# Mutating a five-stranded minibinder against a PLD phosphodiesterase domain

The target is a PLD phosphodiesterase domain-containing protein from Eubacteriales.

Target sequence: MLRISGTGCIGSDIFEINVSTNIDNIIQTPYVICNQKMYGDLKEICSRSVKTELIINAVESGANPFGCTDYLNQKKDVRQTGSYVYEYVGTQALHTKTVLAGDTLSIVGSCNLDMRSVYLDTEMMLFIECKELNETLREHTEKLKLKSRQVAPDGTIIDGENYQIIEQSVGKRIFYGILRILIIPFRHLL

Starting binder, 66 residues: EEEFRFRIRASDDDDDDDDDASITIVAVFNKDKKELHLEIYTSGKIKLDIKVPVSDGVRIFVFLRR

Predicted structure:
């Protein structure tokens, strides 16, 4: 096993691949933490694709309260890129980082769609061109979508068929309310 | 039964404070079976384990960003 350290901007390379044709894209990442440049890049991907779907952890199912809290503050900016957002509420949080571009390309690796991964960390990605793998991975993402709250780019929300809700914990809601304010100046470190 | 094997490992500290937080990806192509096997581990736990038949071949590129 080799570890390689370094610096770079992985997000631009991923977006370059995704802007080439009229294709369907699926981006699966635990968290989305973008600056304005990353939002611009994602918006371009969406504008050149037939459809771009983004699958992330919902606050209810996420293990990382900081990333999930940032998303609560950024939901509008994320959907205004044109992405169809799926907020996964299953019993275990998503941790895999996968991009499915078109019908043959699958990208798997360490890079989250967040500022730390794009600007601060060393990242490694495998680009696998195999139509059968892409097809199988898309089938797996359909199962994730069934346990997800869907948010269309216009803000329309469609709940999943069989997701487990709704812990109304007043203390937890207050905690997230406070955290949403406290993290604003530290978004770049999340 | 020749095979291609790609293995990468990277730190993944998006989770809790586990010192072993990592992501490991293993992609193996078996030419005799024409089968691609993809495994993804997060913190040593298997998260994805997929075997697919390959009809038109497979191409794998490793991208490193520093």
């Amino acid at each position: 096993m080799l570890r390689i350290s370094g610096t770079g901007c992985i997000g631009s390379d991923i977006f370059e691949i995704n802007v080439s044709t009229n294709i369907d894209n699926i981006i699966q990442t635990p968290y989305v933490i973008c600056n304005q440049k990353m939002y611009g890049d994602l918006k371009e991907i969406c504008s050149r694709s037939v459809k771009t779907e983004l699958i992330i952890n919902a606050v209810e199912s996420g293990a990382n309260p900081f990333g999930c809290t940032d998303y609560l503050n950024q939901k509008k900016d994320v959907r205004q890129t044109g992405s169809y957002v799926y907020e996964y509420v299953g019993t275990q949080a998503l941790h895999t980082k996968t991009v499915l571009a078109g019908d043959t390309l699958s990208i798997v690796g360490s890079c989250n769609l967040d500022m730390r991964s794009v600007y601060l960390d060393t990242e490694m990605m495998l680009f696998i061109e195999c139509k059968e793998l892409n097809e199988t991975l898309r089938e797996h993402t359909e199962k994730l979508k069934l346990k997800s709250r869907q948010v269309a780019p216009d803000g329309t929300i469609i709940d999943g068929e069989n997701y487990q809700i709704i812990e109304q914990s007043v203390g937890k809601r207050i905690f997230y309310g406070i955290l949403r304010i406290l993290i604003i100046p530290f978004r770049h470190l999340l | 039964e020749e095979e291609f094997r790609f293995r990468i490992r990277a730190s993944d500290d998006d989770d809790d404070d586990d010192d072993d937080a990592s992501i490991t990806i293993v992609a193996v192509f078996n030419k005799d079976k024409k089968e691609l096997h993809l495994e993804i581990y997060t913190s040593g736990k298997i998260k994805l384990d997929i075997k697919v038949p390959v009809s038109d071949g497979v191409r794998i590129f490793v991208f490193l960003r520093r």

All structures here are computed models, and every change in binding is a prediction, not a laboratory measurement.

## Thr42Arg

Thr42 sits on the binder's third strand, where its short polar side chain only grazes the target's His95. This mutation replaces it with arginine, which is much longer and positively charged.

Computationally, the binder carrying Thr42Arg binds favorably compared with the starting design. Arg42 now lies against His95, and the binder's Asp15 picks up contacts with the target's Tyr31 and Ala63. The likely reason is size: arginine can cover a neighbor that threonine hardly meets. This mutant becomes the running best.

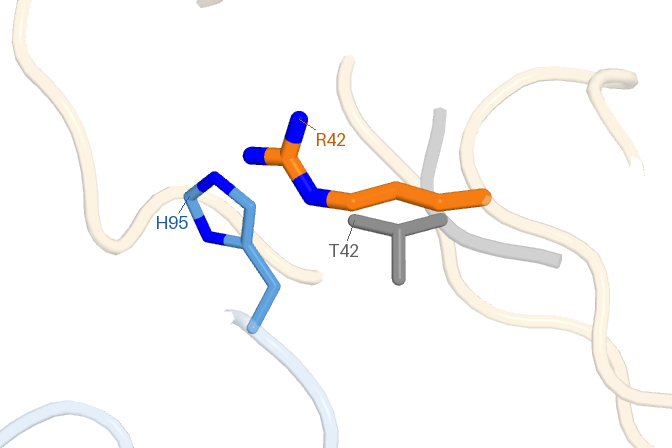
Close-up of Thr42Arg beside the target's His95, with the old side chain gray, the new one orange and the target's residues blue. Only one of the repeated predictions is pictured each time, with dashes for its possible hydrogen bonds; some don't hold up in repeat predictions, and the text doesn't count them.

## Ile40Ala, Leu48Arg and Phe61Met

Three binder strand residues change together. Ile40 packs against the target's Val108, and Leu48 against His140. Phe61, on the last strand, packs on Ile4 and Phe127 and also pairs with Phe127 backbone to backbone. The mutations shorten the first, put a charge on the second and swap the third's aromatic ring for a flexible chain.

The triple mutant's engagement with the target likely fades, and by a large margin. The model settles on no reliable placement for it, so there are no new contacts to read. Losing greasy surface at position 40 while adding charge at 48 may explain this, but the three effects cannot be separated. The running best stays as it was.

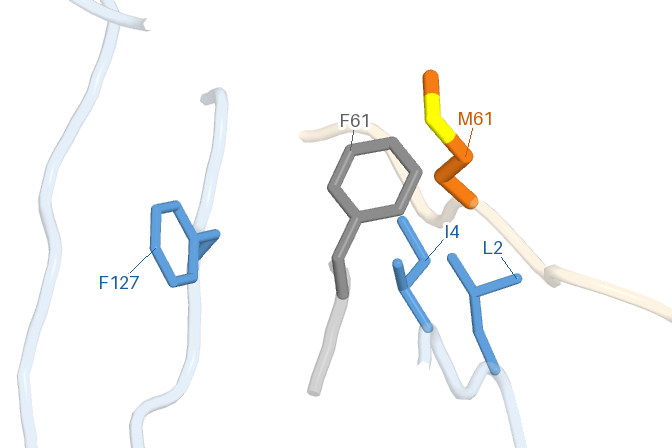
Close-up of Phe61Met near the target's Leu2, Ile4 and Phe127, with the mutant laid onto the earlier design's pose.

## Asp12Glu, Asp14Asn and Arg66Lys

Asp12 and Asp14 belong to the binder's acidic loop, and both form salt bridges with the target's Lys97. Asp14 also packs on Tyr31, hydrogen-bonds to Asn112 and uses its backbone to hydrogen-bond to Asn64. Arg66, at the chain's end, makes only slight contact with Asp121 and Thr122. The mutations lengthen one acid, neutralize the other and exchange one basic residue for another.

Against the target, this triple mutant is predicted to perform worse than the running best. Glu12 keeps its salt bridge to Lys97, but Asn14 is left with faint contacts to Asn64 and Arg116, and Lys66 finds no lasting partner. Asparagine has no charge to offer Lys97, which probably contributes, though the other two mutations may matter too. The mutant is set aside.

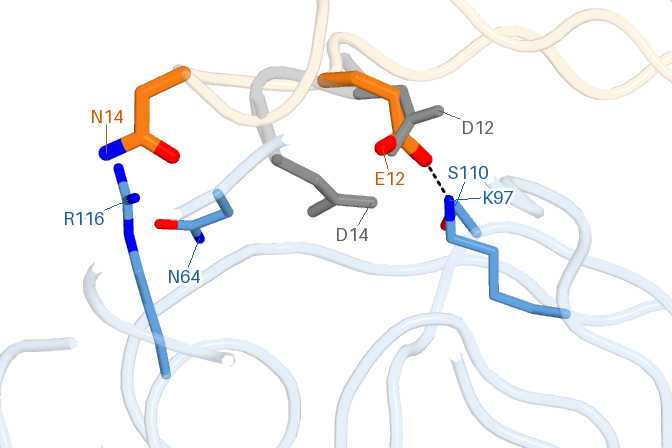
Close-up of Asp14Asn and Asp12Glu around the target's Asn64, Lys97, Ser110 and Arg116, with the old binder laid onto the new pose.

## Phe61Val

Position 61 changes again, this time alone. In the running best, Phe61 still packs on the target's Ile4 and Phe127 and holds its backbone pairing with Phe127. Valine is also hydrophobic, but smaller and without a ring.

The model suggests that Phe61Val leaves affinity for the target about where it was. Val61 keeps the backbone pairing but loses the side-chain packing on Ile4 and Phe127. Since the pairing does not depend on the side chain, its survival may cushion the loss. The running best is unchanged.

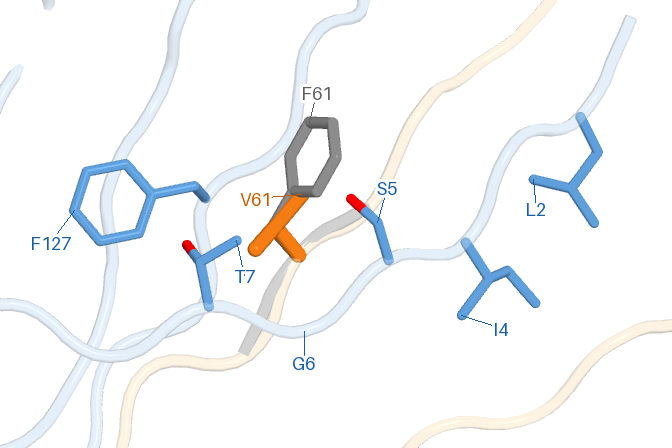
Close-up of Phe61Val near the target's Leu2, Ile4, Ser5, Gly6, Thr7 and Phe127.

## Val62Phe

Next door on the same strand, Val62 lightly touches the target's Met125 and Leu126. The mutation puts a large aromatic ring in place of this small hydrophobic side chain.

Relative to the running best, Val62Phe is predicted to make the interaction with the target neither stronger nor weaker. Phe62 packs on Thr7 and Leu126, but the binder's Ile23 loses its contact with Ser110 and Phe63 loses Asp13 of the target. The extra contact from a bigger side chain may simply be offset by these losses. The mutant is not carried forward.

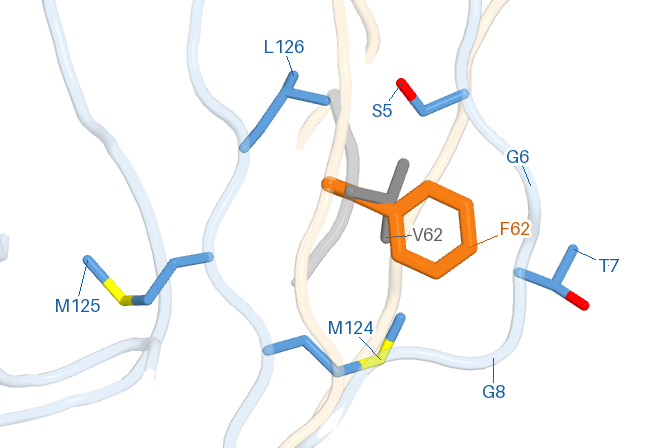
Close-up of Val62Phe near the target's Ser5, Gly6, Thr7, Gly8, Met124, Met125 and Leu126.

## Asp14Phe, Ile50Asp and Leu64Phe

Asp14 returns, with its links to the target's Tyr31, Asn64, Lys97 and Asn112. Ile50, on the fourth strand, packs on Thr136 and Leu137, while Leu64 packs on Met124. The mutations replace an acid with an aromatic, a hydrophobic residue with an acid, and leucine with a bulkier ring.

Compared with the running best, the triple mutant is predicted to reduce affinity for the target greatly. The binder shifts its pose. Phe64 gains backbone pairing with Ser5 and packs on Gly6 and Met124, but Phe14 and Asp50 hold no lasting contacts, and the salt bridges from Asp12 to Lys97 and Asp13 to Arg116 disappear. A charge at position 50, beside Leu137, and the lost charge at 14 are both plausible causes. The running best remains in place.

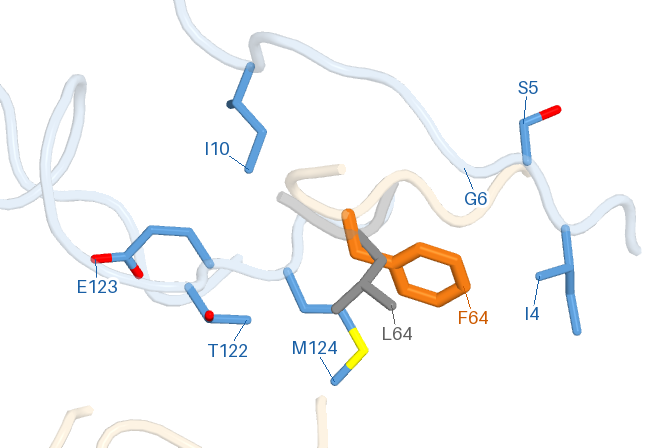
Close-up of Leu64Phe near the target's Ile4, Ser5, Gly6, Ile10, Thr122, Glu123 and Met124.

## Ile25Val, Phe61Arg and Arg65Lys

Ile25, on the second strand, packs on the target's Val108 and Gly109. Phe61 makes the contacts already described. Arg65 pairs with Glu123 through its backbone, while its side chain packs on Glu123 and hydrogen-bonds to the backbone of Val118 and Tyr119. The mutations trim one hydrophobic residue, turn an aromatic into a cation and exchange arginine for lysine.

Computationally, the binder carrying these three mutations binds favorably compared with the running best. Val25 now packs on Leu126. Arg61 keeps the backbone pairing with Phe127 and adds a salt bridge with Glu129. Lys65 keeps its pairing with Glu123, and its side chain hydrogen-bonds to the backbone of Ser117, Val118 and Asp121. Positive charge near Glu129 and Glu123 is a reasonable explanation, but the gain belongs to the set. This mutant is the new running best.

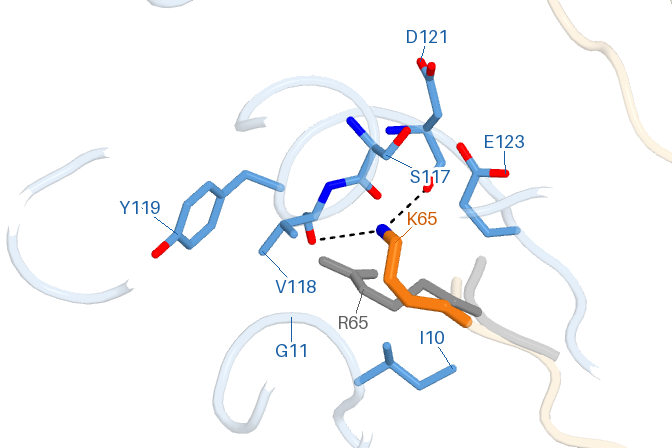
Close-up of Arg65Lys near the target's Ile10, Gly11, Ser117, Val118, Tyr119, Asp121 and Glu123.

## Phe6Leu

Phe6, on the binder's first strand, packs on the target's Leu2 and Leu126. Leucine keeps the hydrophobic character but gives up the aromatic ring.

The Phe6Leu variant's engagement with the target likely remains steady. Leu6 still packs on Leu126 but no longer on Leu2. Small gains appear elsewhere, including Leu48 on Leu137, while Ile40 loses Thr96. Retained hydrophobicity against Leu126 is probably enough here. The running best stays put.

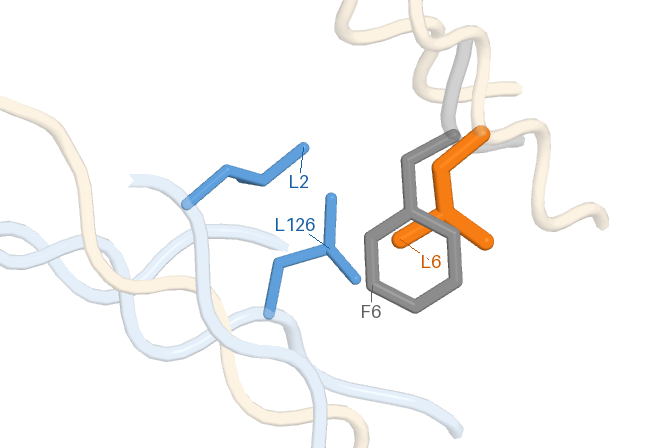
Close-up of Phe6Leu near the target's Leu2 and Leu126.

## Phe6Tyr, Arg9Gln and Asp13His

Phe6 is changed again, now to an aromatic residue with a hydroxyl group. Arg9, on the same strand, just brushes the target's Met124, and glutamine removes its charge. Asp13, in the acidic loop, lightly touches Arg116, and histidine replaces its negative charge with a ring.

Against the target, this triple mutant is predicted to perform better than the running best. Tyr6 holds on to Leu126 but not Leu2, Gln9 is as marginal as Arg9 was, and His13 packs on Arg116. Asp14 gains contacts with Pro30 and His95, though Arg61 loses its salt bridge with Glu129. The fuller contact of His13 may help, but no single mutation can be credited. The mutant becomes the running best.

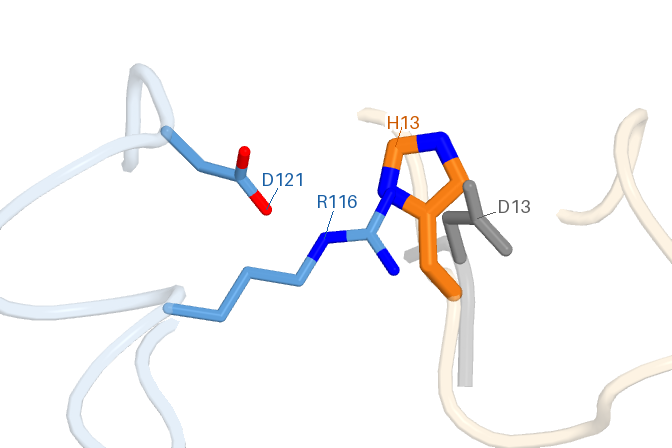
Close-up of Asp13His near the target's Arg116 and Asp121.

## Leu48Ile, Val58Pro and Val62Ile

Leu48 packs on the target's His140, Val58 on Cys130 and Val62 on Leu126. All three replacements are nonpolar: isoleucine at 48 and 62, and the rigid proline in the loop at 58.

The model suggests that this trio leaves affinity for the target roughly where it was. Ile48 and Ile62 keep their predecessors' contacts. Pro58 makes only weak contact with Glu129 and Cys130, and Ile50 loses His140. Keeping every side chain nonpolar probably limits the damage. The running best is retained.

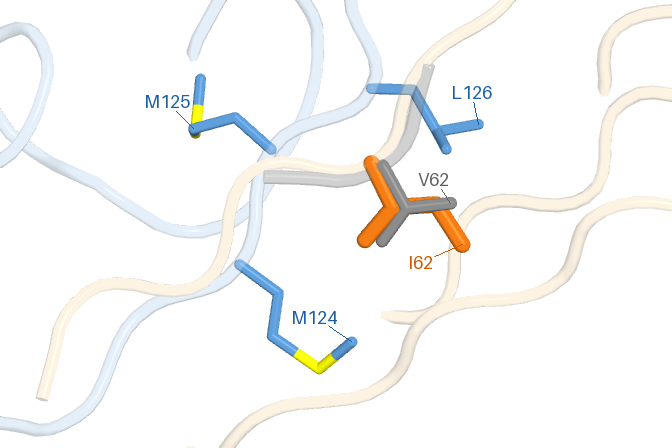
Close-up of Val62Ile near the target's Met124, Met125 and Leu126.

## Arg42Glu, Lys47Gln and Arg61Met

Arg42 packs on the target's His95, and Lys47 skims Thr96. Arg61 packs on Phe127 and pairs with its backbone. Together the mutations remove three positive charges and add one negative.

Relative to the running best, they are predicted to make the interaction with the target much weaker. Locally the contacts look sound: Glu42 hydrogen-bonds to His95, Gln47 packs on Thr96, and Met61 packs on Ile4 and Phe127. Yet Asp14 loses Pro30, His95 and its salt bridge with Lys97. The altered charge may disturb that loop, but the contacts do not settle the matter. The mutant is dropped.

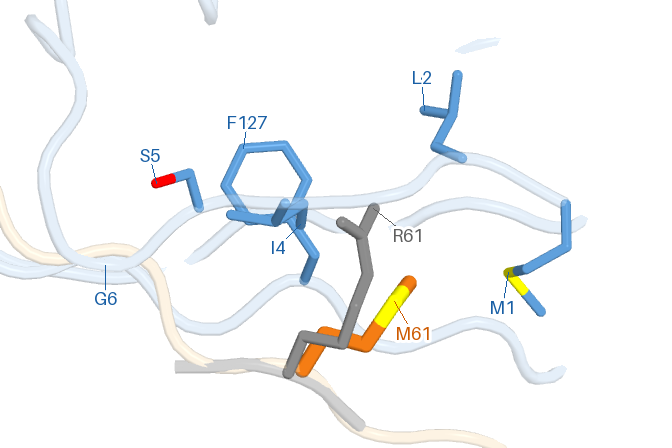
Close-up of Arg61Met near the target's Met1, Leu2, Ile4, Ser5, Gly6 and Phe127.

## Leu36Lys, Val58Lys and Arg61Ser

Leu36, on the third strand, packs on the target's Cys130 and Leu133, and Val58 also meets Cys130. Arg61 has the same Phe127 contacts as before. Two nonpolar residues become lysines, and arginine becomes the small, polar serine.

Compared with the running best, this triple mutant is predicted to reduce affinity for the target sharply. The pose shifts. Lys58 gains a salt bridge with Glu132 and Ser61 keeps its backbone pairing, but Lys36 has no stable contact, and the links from Asp12 to Lys97 and His13 to Arg116 are lost. A charge at 36, facing Leu133, is a likely contributor. The running best carries on.

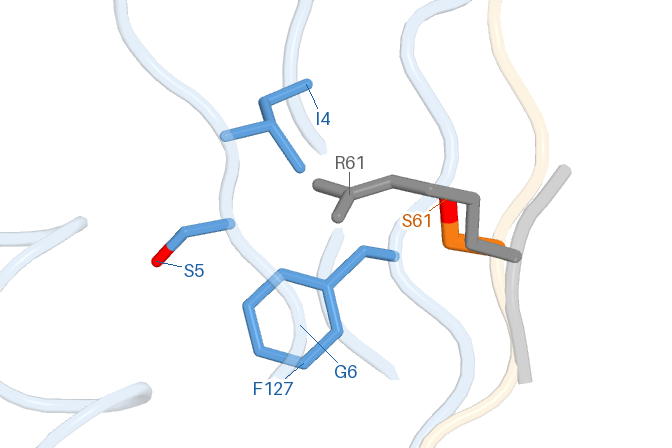
Close-up of Arg61Ser near the target's Ile4, Ser5, Gly6 and Phe127.

## Ser55Tyr, Gly57Asp and Ile60Thr

Ser55 hydrogen-bonds to the target's Glu132 through both its backbone and its side chain. Gly57, in the same loop, comes close to Glu129, and Ile60 packs on Ile128. The mutations bring in a bulky ring, a negative charge and a more polar side chain.

Computationally, the binder carrying all three binds very unfavorably compared with the running best. No trustworthy placement emerges, so new contacts cannot be described. Aspartate near Glu129 would place like charges together, one possible cause among three. The running best is kept.

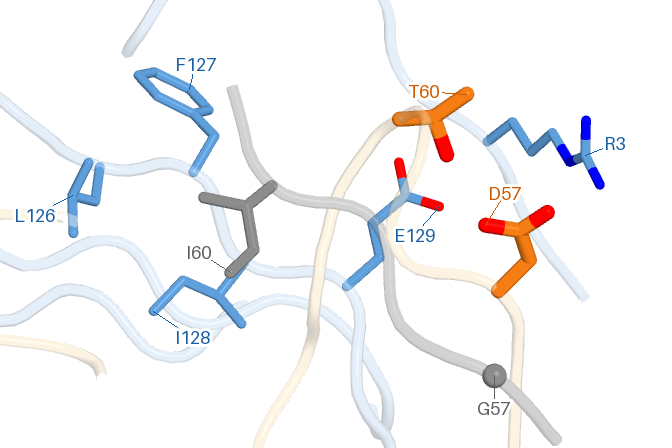
Close-up of Ile60Thr and Gly57Asp near the target's Arg3, Leu126, Phe127, Ile128 and Glu129, with the mutant laid onto the earlier design's pose.

## Asp16Ala, Val62Leu and Arg66Gln

Asp16 closes the acidic loop and packs on the target's Phe66. Val62 packs on Leu126, and Arg66 grazes Thr122. The mutations remove one negative and one positive charge, and slightly enlarge the hydrophobic residue at 62.

The triple mutant's engagement with the target likely remains steady. Ala16 has only loose contacts with Ala63, Asn64 and Pro65, Leu62 adds Met124 to Leu126, and Gln66 stays marginal. The additional hydrophobic contact at 62 may balance the thinner one at 16. The running best does not change.

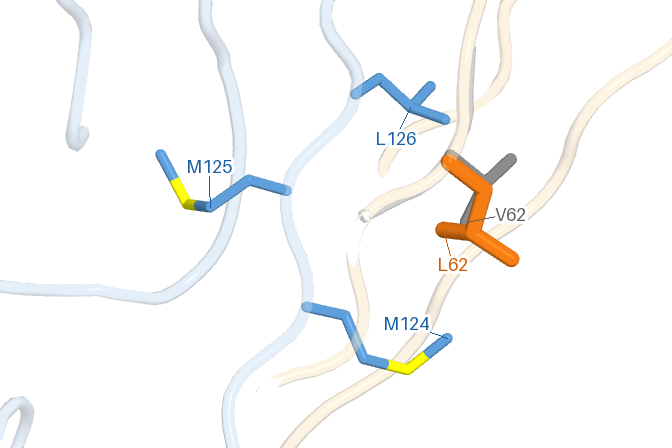
Close-up of Val62Leu near the target's Met124, Met125 and Leu126.

## Asp14Ser

Asp14 now changes alone. It packs on the target's Pro30 and Tyr31, hydrogen-bonds to His95 and Asn112, forms a salt bridge with Lys97 and hydrogen-bonds to Asn64 through its backbone. Serine is smaller and uncharged.

Against the target, the Asp14Ser form is predicted to perform on a par with the running best. Ser14 retains Tyr31 and the backbone hydrogen bond to Asn64 but loses the rest. Asp12, still able to supply negative charge near Lys97, may compensate. The mutant is not adopted.

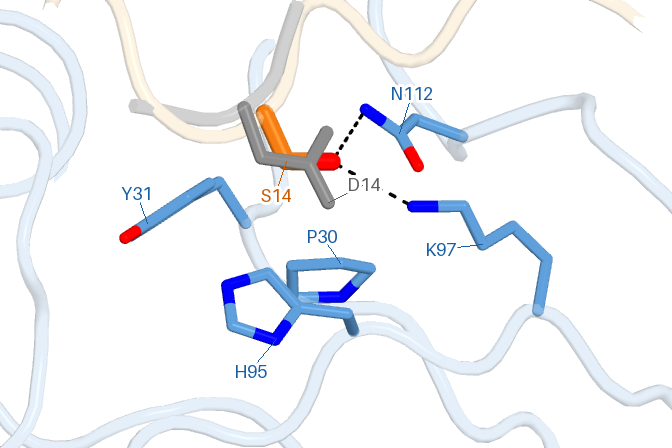
Close-up of Asp14Ser near the target's Pro30, Tyr31, His95, Lys97 and Asn112.

## The final design

The best design overall is the mutant that introduced Tyr6, Gln9 and His13, which also carries Val25, Arg42, Arg61 and Lys65. It is predicted to bind far better than the starting design.

Final binder: EEEFRYRIQASDHDDDDDDDASITVVAVFNKDKKELHLEIYRSGKIKLDIKVPVSDGVRIRVFLKR

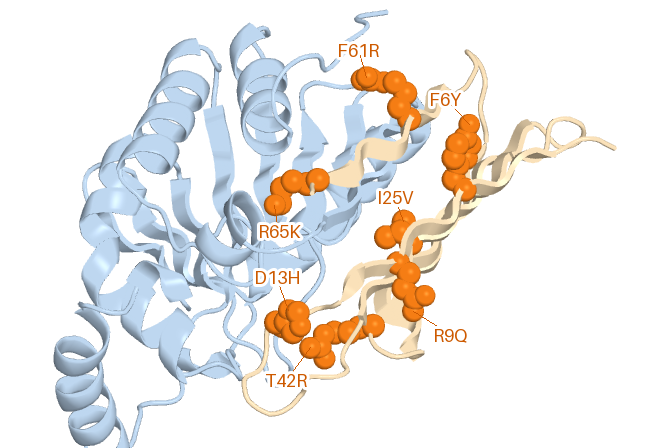
The whole final complex, with the target pale blue, the binder pale orange and the side chains that differ from the start shown as orange spheres.

## What this target wants from a binder

The predictions favor a nonpolar face on the binder's strands. Positions 36, 48 and 50 meet the target's Cys130, Leu133, Thr136, Leu137 and His140, and each time one of them gained a charge, the group of mutations containing it fared far worse. Position 62 accepts valine, phenylalanine, isoleucine or leucine against Leu126. Position 6 also faces Leu126: leucine matches phenylalanine there, and tyrosine appears in a favored set.

Arginine at 42 is the clearest single gain, resting on His95; glutamate there belongs to a much weaker set. Lysine at 65, near Glu123, came in with a favored group. Position 61 is more forgiving, since its backbone pairing with Phe127 can outlast a change of side chain: valine matches phenylalanine, and arginine is accepted. Methionine and serine there appear only in failing groups, so their own effects are unknown.

In the acidic loop, aspartate at 12 bridges to Lys97, and histidine at 13 can pack on Arg116. Aspartate at 14 makes many contacts, yet serine alone costs little, so those contacts are not all essential. The predictions also advise caution around Ser55, Gly57 and Ile60, where a combined change did great harm that cannot be assigned to any one residue.